The binder, an antibody Fv, covers a surface formed by two helices and the neighbouring loops and strand of a bacterial Lrp/AsnC family transcriptional regulator. The target chain used here may be just one domain of that protein.

Target sequence: MAISAYIFVECIQGKALEVNRKLAQIEGVKQSHVVTGPIDVIAFVDAADINLLGKFVVEKIQSIGGVLRTSTNIVTQ

Starting Fv: VH: EVQLVESGGGLVKPGGSLKLSCAASGFTFSKYWMSWVRQTPEKRLEWVAMIFADEDETYYPDSVKGRFTISRDNAKNTLYLQMSSLRSEDTAMYYCAREDGSEGLDYWGQGTLVTVSA VL: DIQMTQSPASQSASLGESVTITCLASQTIYKALAWYQQKPGKSPQLLIYAASKLADGVPSRFSGSGSGTKFSFKISSLQAEDFVSYYCQQDLFSEKTFGGGTKLEIK

Predicted complex (target, then binder):
């Protein structure tokens, strides 16, 4: 069954918009938005399973220049 | 298979204009940022233009700003570079390249040669 | 403007040896650095992205390291096909800057 998650992304100061635009190119990212507060971007993602989520979505997000840290929050309901 | 095929290069006099095309296939063109990169006779690689996937936002280095215009037609899977006010230093092999958001310029075409000579 | 200083411009080496190529960025690019190989008469090919991650299909004898302003690219156990040109490129945001290139020649 497919897995969905919210990825919370912290970015270099002033670079959240460009990071968000790069996120939109990643297969599996369904929505993403620049937000206020301590987290800079929240992305809604899906993948076929947890292994593919980690390797093909989360790792790609973490490789974007300007991403400082990510937190993966898997949807359970 | 990802393919990028440039065309439209040729010999042009200084002050002239030329329009390059890049036909894309084997991927969802509209989801990728695209760039033009040139290689001078001295073998230096120089980025000359970038365009966002589904927005008209474009970026250029100062060396070509105001003279070059990158554009795309997502319905035709084609990238363009309109060059004007060409100078001898614009002589180069021009490549189109696909940008993966996390992996840099992951696929390049074979290039099209532009020669600017009196 | 982020300038990339690549060294050396040329390097001689023998089959089976290892070589290291360096790129220096004029300001921090974190880990947003790519390495490309270019064979004569061909377009560049991506080898390494995010400073150290191998692109698909790239042999493990290629490796990259570094972050911030100093980056290294290493080829272990040189093969005949490796005696070609290599370029680094910063890829932090929308601007892209290439190093001057390194031509690797067989001794």
């Amino acid at each position: 069954m497919a897995i969905s998650a919210y990825i919370f992304v912290e970015c270099i100061q002033g670079k959240a918009l460009e990071v968000n635009r790069k996120l939109a190119q990643i297969e599996g990212v369904k929505q993403s938005h620049v937000v206020t507060g301590p987290i800079d971007v929240i992305a809604f993602v899906d993948a076929a399973d947890i292994n593919l989520l980690g390797k093909f979505v989360v790792e790609k997000i973490q490789s974007i220049g300007g991403v400082l840290r990510t937190s993966t929050n898997i949807v359970t309901q | 298979e990802v393919q990028l095929v440039e065309s439209g290069g040729g010999l042009v006099k200084p002050g002239g204009s030329l329009k390059l095309s890049c036909a894309a296939s084997g991927f969802t063109f509209s989801k990728y940022w695209m760039s033009w990169v040139r290689q001078t006779p001295e073998k230096r690689l120089e980025w000359v233009a970038m365009i966002f996937a589904d927005e008209d936002e474009t970026y250029y280095p100062d060396s070509v700003k105001g003279r070059f215009t990158i554009s795309r037609d997502n319905a035709k899977n084609t990238l363009y570079l309109q060059m004007s006010s060409l100078r001898s230093e614009d002589t180069a092999m021009y490549y189109c390249a696909r940008e993966d958001g996390s992996e840099g310029l992951d696929y390049w075409g074979q290039g099209t040669l532009v020669t600017v000579s009196a | 403007d982020i300038q990339m200083t690549q060294s050396p411009a040329s390097q001689s080496a023998s089959l089976g040896e290892s070589v290291t190529i360096t790129c220096l960025a004029s300001q921090t690019i974190y880990k947003a650095l790519a390495w490309y190989q270019q064979k004569p008469g061909k377009s560049p090919q991506l080898l390494i992205y995010a400073a150290s991650k191998l692109a698909d299909g790239v042999p493990s004898r290629f490796s990259g390291s570094g972050s911030g302003t100093k980056f290294s690219f290493k080829i272990s156990s040189l093969q005949a096909e490796d005696f070609v040109s290599y370029y680094c490129q910063q890829d932090l945001f929308s601007e892209k800057t290439f190093g001057g290139g390194t031509k690797l020649e067989i001794k």

On the target, one helix presents K15, E18, R21, K22 and Q25, and the other E59, K60 and S63. Loop residues I12, I26, I64, G65 and G66 and the strand residue L68 complete the surface. Binder residues are marked VH or VL and numbered sequentially along each chain, not by an antibody scheme.

All structures and changes in binding are computed predictions, and none has been measured. Each step is compared with the parent sequence, the best design up to that point.

## Step 1: CDR-H3

VH D100Q is predicted to bind worse than the starting Fv. The edit replaces a carboxylate with a longer, neutral amide. Neither the starting Fv nor the variant can be placed reliably on the target, so no contact explains the loss. VH D100 stays.

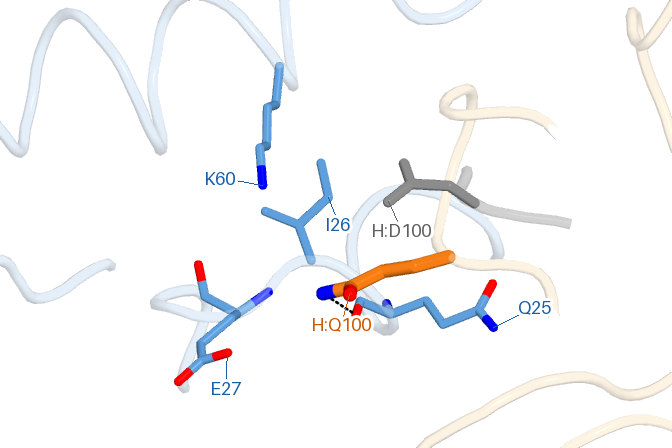
VH D100Q near target Q25, I26, E27 and K60, with the old side chain in gray, the new one in orange and target residues in blue. Only one of the repeated predictions is pictured each time, with dashes for its possible hydrogen bonds; a bond that most other predictions lack is treated as absent in the text.

## Step 2: CDR-L1

With VL Y30N, predicted affinity falls. Asparagine is still polar but lacks the broad aromatic face of tyrosine. That surface may matter, although the binding geometry is too uncertain in both designs to show it. The parent sequence is unchanged.

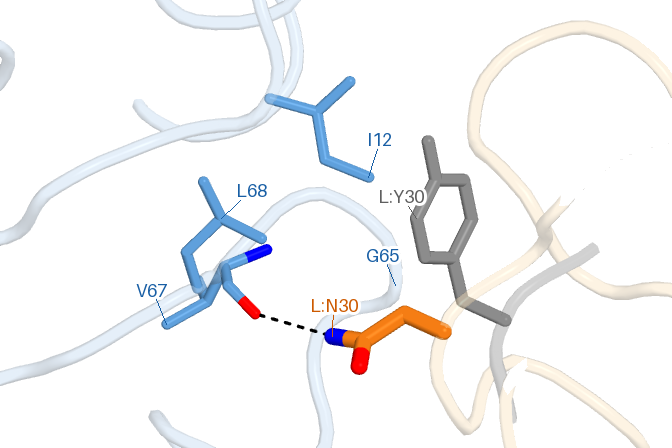
VL Y30N with target I12, G65, V67 and L68.

## Step 3: CDR-L3

VL S94P is expected to reduce affinity. Proline restricts the loop backbone and removes both a hydroxyl and a backbone NH. The Fv still has no dependable placement, leaving the cause open, and serine is kept.

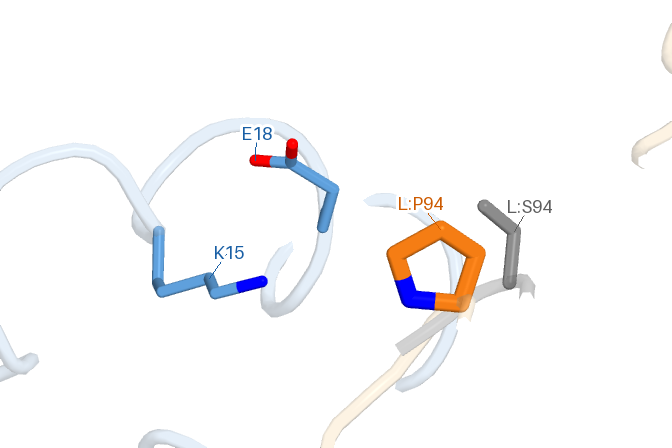
VL S94P beside target K15 and E18.

## Step 4: CDR-H1

Predicted affinity falls with VH W33R. A large aromatic ring gives way to a flexible, positively charged side chain. Since this target surface already carries several lysines and an arginine, repulsion is plausible, but there is no trustworthy model of the complex to confirm it. The edit is dropped.

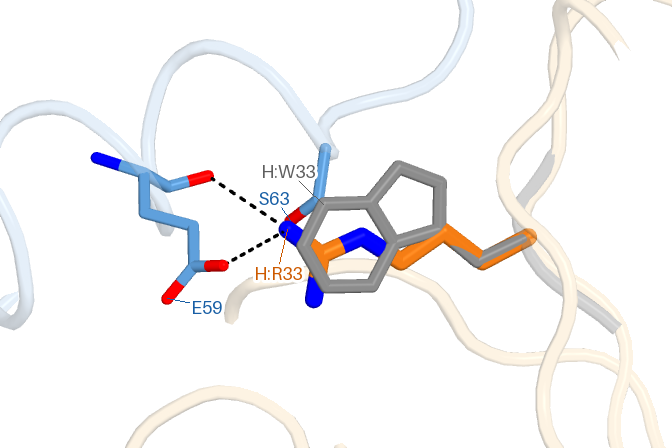
VH W33R with target E59 and S63, the old binder laid onto the new pose.

## Step 5: CDR-H2 and CDR-L1

The combination of VH F52Y, VH E55D and VL Y30F is predicted to bind worse. These conservative edits add a hydroxyl to one ring, shorten an acid and take the hydroxyl off another ring. The orientation of the Fv remains unresolved, and the loss cannot be assigned to any one of them. None is retained.

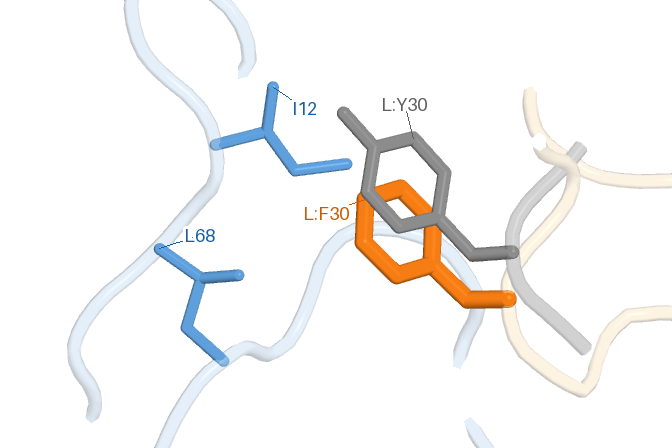
VL Y30F next to target I12 and L68.

## Step 6: CDR-H2, CDR-H3 and CDR-L1

Together, VH E57D, VH G101S and VL K31L are expected to reduce affinity. They shorten an acid, give a flexible glycine a small polar side chain and replace a positive charge with a hydrophobic group. No reliable contacts are available to explain the result, and the starting Fv remains the parent sequence.

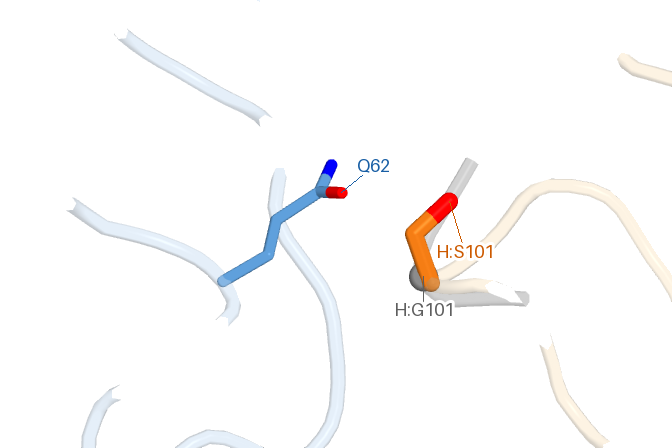
VH G101S and target Q62, with the old binder laid onto the new pose.

## Step 7: CDR-L1 and CDR-L3

When VL Y30E, VL K31Y and VL S94P are combined, predicted affinity falls. CDR-L1 becomes more negative and its tyrosine shifts by one position. The proline was unfavorable alone in step 3 and may contribute again, but the uncertain structure cannot separate the effects. All three are discarded.

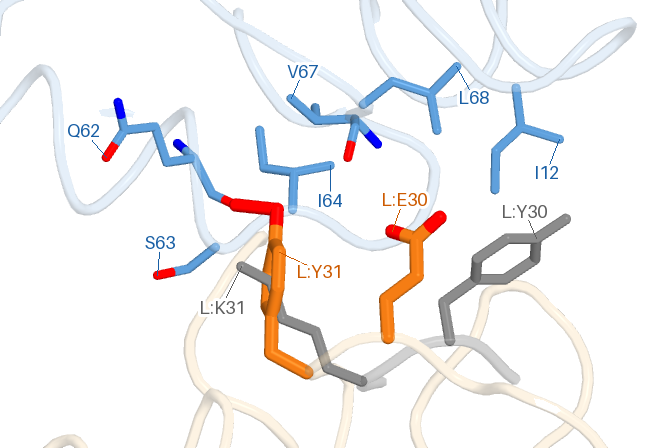
VL Y30E and VL K31Y with target I12, Q62, S63, I64, V67 and L68.

## Step 8: CDR-H1 and CDR-L3

A variant carrying VH W33Q and VL S94Q is predicted to bind worse. Glutamine offers hydrogen bonding without charge at both positions, replacing a bulkier residue in VH and a smaller one in VL. No well-defined interface emerges to account for the outcome, and the parent sequence stands.

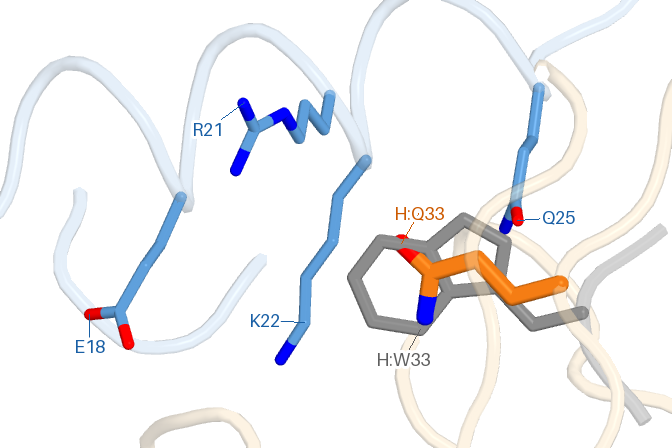
VH W33Q among target E18, R21, K22 and Q25.

## Step 9: CDR-H3, CDR-L1 and CDR-L2

VH S102T, VL Y30F and VL A50E are jointly expected to reduce affinity. Two small side chains grow, one of them gaining a negative charge, while the tyrosine loses its hydroxyl. Where the Fv sits is still unclear, so the reason is unknown. These edits are not carried forward.

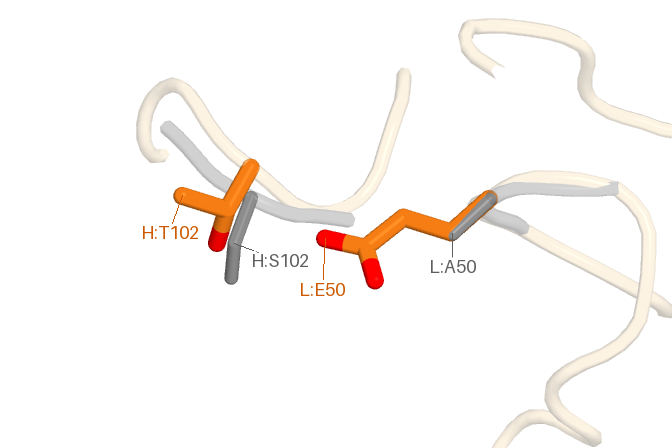
VH S102T and VL A50E, with the old binder laid onto the new pose and no target residue close enough to draw.

## Step 10: CDR-H1 and CDR-L3

With VH W33D and VL F93E, predicted affinity rises. Both edits exchange an aromatic ring for an acid, and the Fv now takes up a well-defined position. VH D33 forms a salt bridge with target R21 and a hydrogen bond to target Q25. VL E93 only grazes target K15.

Negative charge probably suits this largely basic helix better than the rings did. The aspartate makes the clearer contacts, though this step cannot divide the credit. Both edits enter the parent sequence.

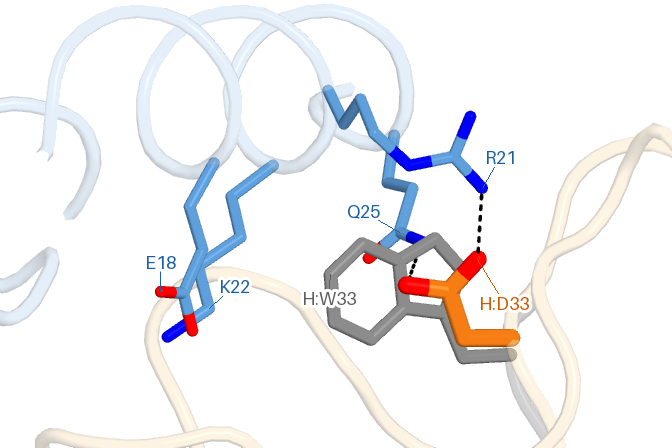
VH W33D with target E18, R21, K22 and Q25.

## Step 11: CDR-H1 and CDR-H2

VH D33N with VH F52Y is predicted to bind worse. In the parent sequence, VH D33 pairs with target R21 and Q25, while VH F52 lies against R21. After the edits, the Fv can no longer be placed with confidence.

Asparagine has nearly the shape of aspartate but cannot form a salt bridge. Loss of the charge is therefore a likely cause, although the tyrosine arrives at the same time. Neither edit is kept.

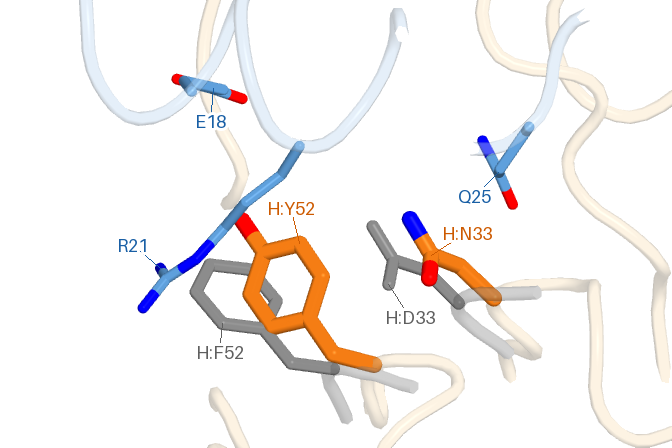
VH D33N and VH F52Y near target E18, R21 and Q25.

## Step 12: CDR-H2, CDR-H3 and CDR-L1

Predicted affinity falls sharply with VH D54N, VH E103D and VL Y30V. Beforehand, VH D54 brushes target R21, VH E103 forms a salt bridge with target K60, and VL Y30 rests on target I12 and L68. The variant has no reliable binding geometry.

Each edit could take something away: a charge near the arginine, the reach needed for the lysine, or a ring broad enough to cover the hydrophobic pair. Their shares cannot be separated, and the step 10 design remains the parent sequence.

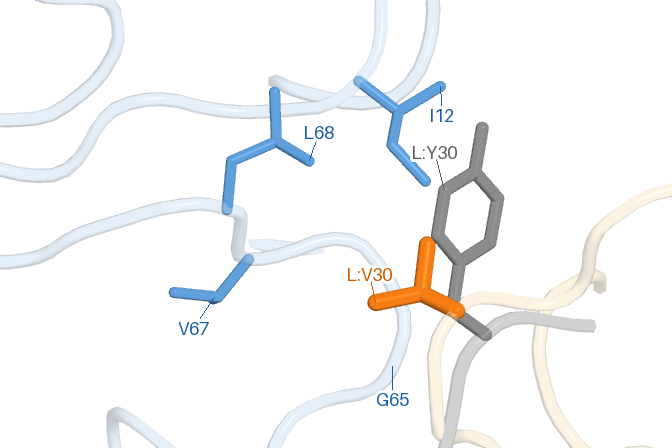
VL Y30V with target I12, G65, V67 and L68.

## Step 13: CDR-H2 and CDR-H3

VH F52Y, VH D54E and VH S102A together are expected to enhance affinity. VH Y52 lies against target R21 just as the phenylalanine did. VH E54 makes a salt bridge with R21, which the shorter aspartate had only skimmed. VH A102 keeps the serine's packing against target K60 but gives up that with S63.

Elsewhere, VL L92 comes to rest against target K15, and VL E93 forms a salt bridge with it. The added charge pairing may explain the gain, but no single edit can claim it. All three are carried forward. Tyrosine at VH 52 is evidently acceptable, which strengthens the suspicion that VH D33N caused the loss in step 11.

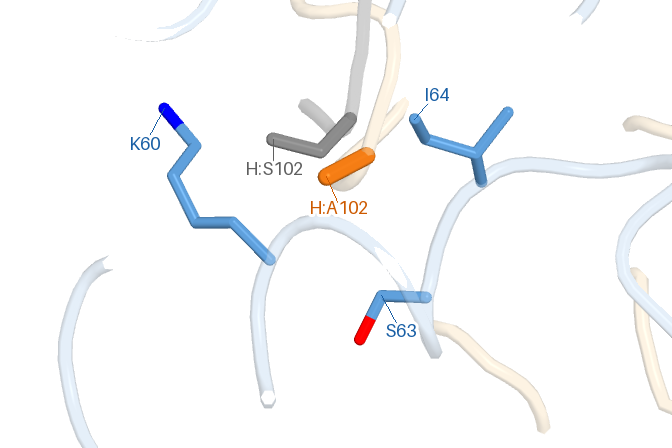
VH S102A beside target K60, S63 and I64.

## Step 14: CDR-H3

VH G101A is predicted to bind far better. The glycine made only glancing contact with target K22 and I64, whereas the alanine packs against K22. In addition, VH E99 gains a salt bridge with K22, and VH Y52 gains a hydrogen bond to target E18.

Because this is a lone edit, the gain belongs to one added methyl group. It probably fits against the hydrocarbon part of the lysine, and it may also stiffen the loop so that nearby polar groups line up. VH A101 joins the parent sequence.

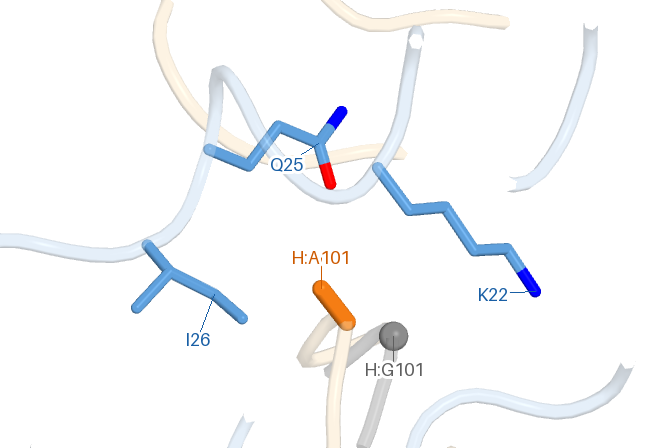
VH G101A with target K22, Q25 and I26.

## Step 15: CDR-H1

Restoring the original residue with VH D33W is expected to reduce affinity greatly. The aspartate's salt bridge to target R21 and hydrogen bond to Q25 are replaced by tryptophan packing against E18, R21 and K22.

The surroundings adjust too. VH Y32 meets target Q25, VH E55 forms a salt bridge with R21, and VH Y52 switches its hydrogen bond from E18 to R21. VL A50 loses contact with target S63. The new contacts do not compensate, which suggests that a compact acid suits this spot much better than a large ring. This edit isolates the value of VH D33, which stays.

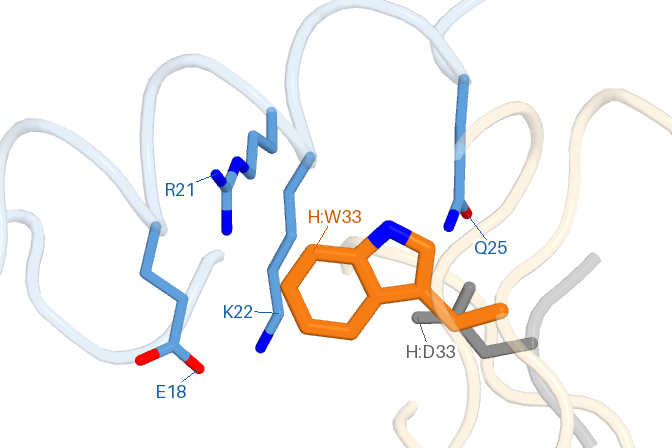
VH D33W against target E18, R21, K22 and Q25.

## Step 16: CDR-H1, CDR-H2 and CDR-L3

With VH D33R, VH Y52R and VL L92F, predicted affinity falls steeply. Both arginines form salt bridges with target E18, but each also lies against a like charge: VH R33 by target K22, and VH R52 by target R21. The aspartate's bonds to R21 and Q25 are gone, as are the salt bridges from VH E99 to K22 and from VL E93 to K15.

VL F92 preserves the leucine's packing and backbone hydrogen bond with target K15, while VH A102 and VL K53 gain contacts with target S63. The likeliest reading is that pairing with E18 costs too much when basic residues flank it. The parent sequence is retained.

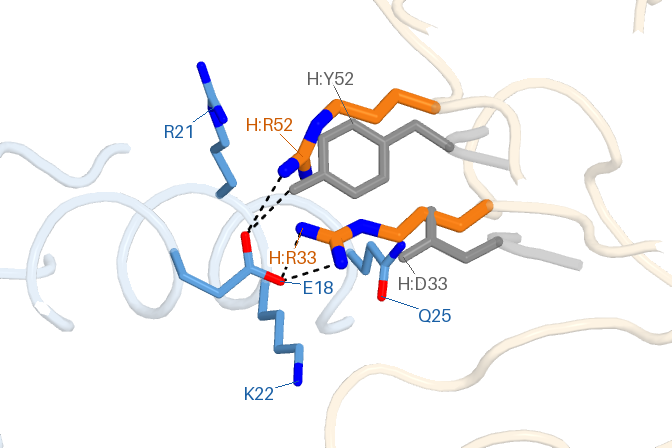
VH D33R and VH Y52R with target E18, R21, K22 and Q25.

## Step 17: CDR-H3 and CDR-L3

A design with VH A101H, VH A102Y and VL L92W is predicted to bind much worse. In the parent sequence, these positions fit against target K22, K60 and K15, respectively. With larger rings at all three, the Fv loses its well-defined placement. Crowding is a reasonable inference, especially where alanines sat, but no one position can be blamed. The edits are dropped.

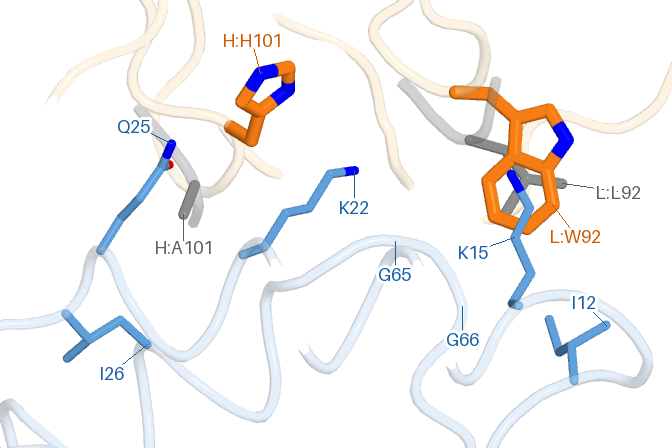
VL L92W and VH A101H with target I12, K15, K22, Q25, I26, G65 and G66.

## Step 18: CDR-H2 and CDR-L3

Reverting three positions through VH Y52F, VH E54D and VL E93F is expected to reduce affinity. VH F52 still lies against target R21 but lacks the hydroxyl that bonded to E18. VL F93 packs against target K15 in place of the salt bridge, and VL L92 loses its backbone hydrogen bond to that lysine. VL K53 gains a hydrogen bond to target S63.

Neither acid at VH 54 holds a steady contact here, so the salt bridge seen in step 13 has not persisted. The lost bonds to E18 and K15 are the more likely causes, and the parent sequence stays as it is.

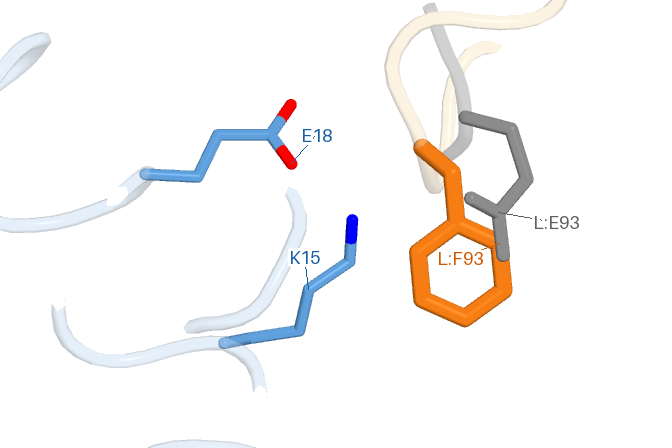
VL E93F beside target K15 and E18.

## The resulting design

The best design overall comes from step 14. It carries VH W33D, F52Y, D54E, G101A and S102A, along with VL F93E. It is predicted to bind far better than the starting Fv, and its interface is modelled with confidence.

Final Fv: VH: EVQLVESGGGLVKPGGSLKLSCAASGFTFSKYDMSWVRQTPEKRLEWVAMIYAEEDETYYPDSVKGRFTISRDNAKNTLYLQMSSLRSEDTAMYYCAREDAAEGLDYWGQGTLVTVSA VL: DIQMTQSPASQSASLGESVTITCLASQTIYKALAWYQQKPGKSPQLLIYAASKLADGVPSRFSGSGSGTKFSFKISSLQAEDFVSYYCQQDLESEKTFGGGTKLEIK

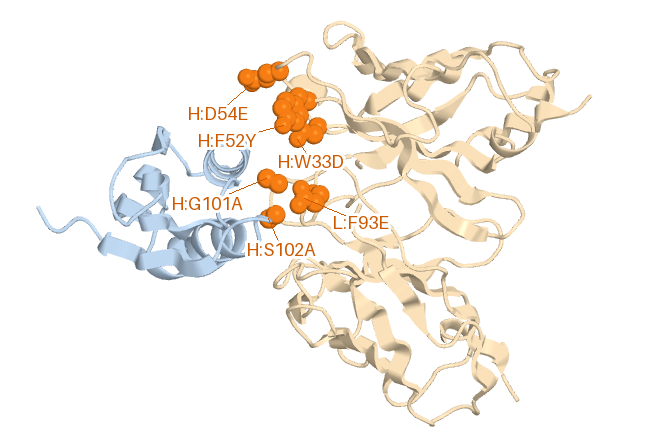
The whole final complex, with the target in pale blue, the binder in pale orange and side chains that differ from the start as orange spheres.

## What this target wants

The predictions favor acids facing the basic residues of the first helix: VH D33 for target R21 and Q25, VH E99 for K22, and VL E93 for K15. Target E18 appears better served by the neutral hydroxyl of VH Y52, whose ring also covers R21. The case for glutamate at VH 54 is weaker.

They also favor small side chains at VH 101 and 102, where alanines meet target K22 and K60. VH A101 and VH D33 have the firmest support, since single edits test each.

On the light chain, the modelled interface uses the ring of VL Y30 over target I12 and L68, and VL L92 against K15. Framework residue VL Y49 and VL A50 pack against target S63, while VL K53 pairs with E59. Of these, only VL Y30 is tested alone, and only against asparagine.

The predictions argue against tryptophan or arginine at VH 33 and against proline at VL 94. With less certainty, because the edits came in groups, they also discourage a neutral amide at VH 33, positive charge at VH 52, bulky rings at VH 101 and 102, and giving up the tyrosine at VL 30 or the acid at VL 93.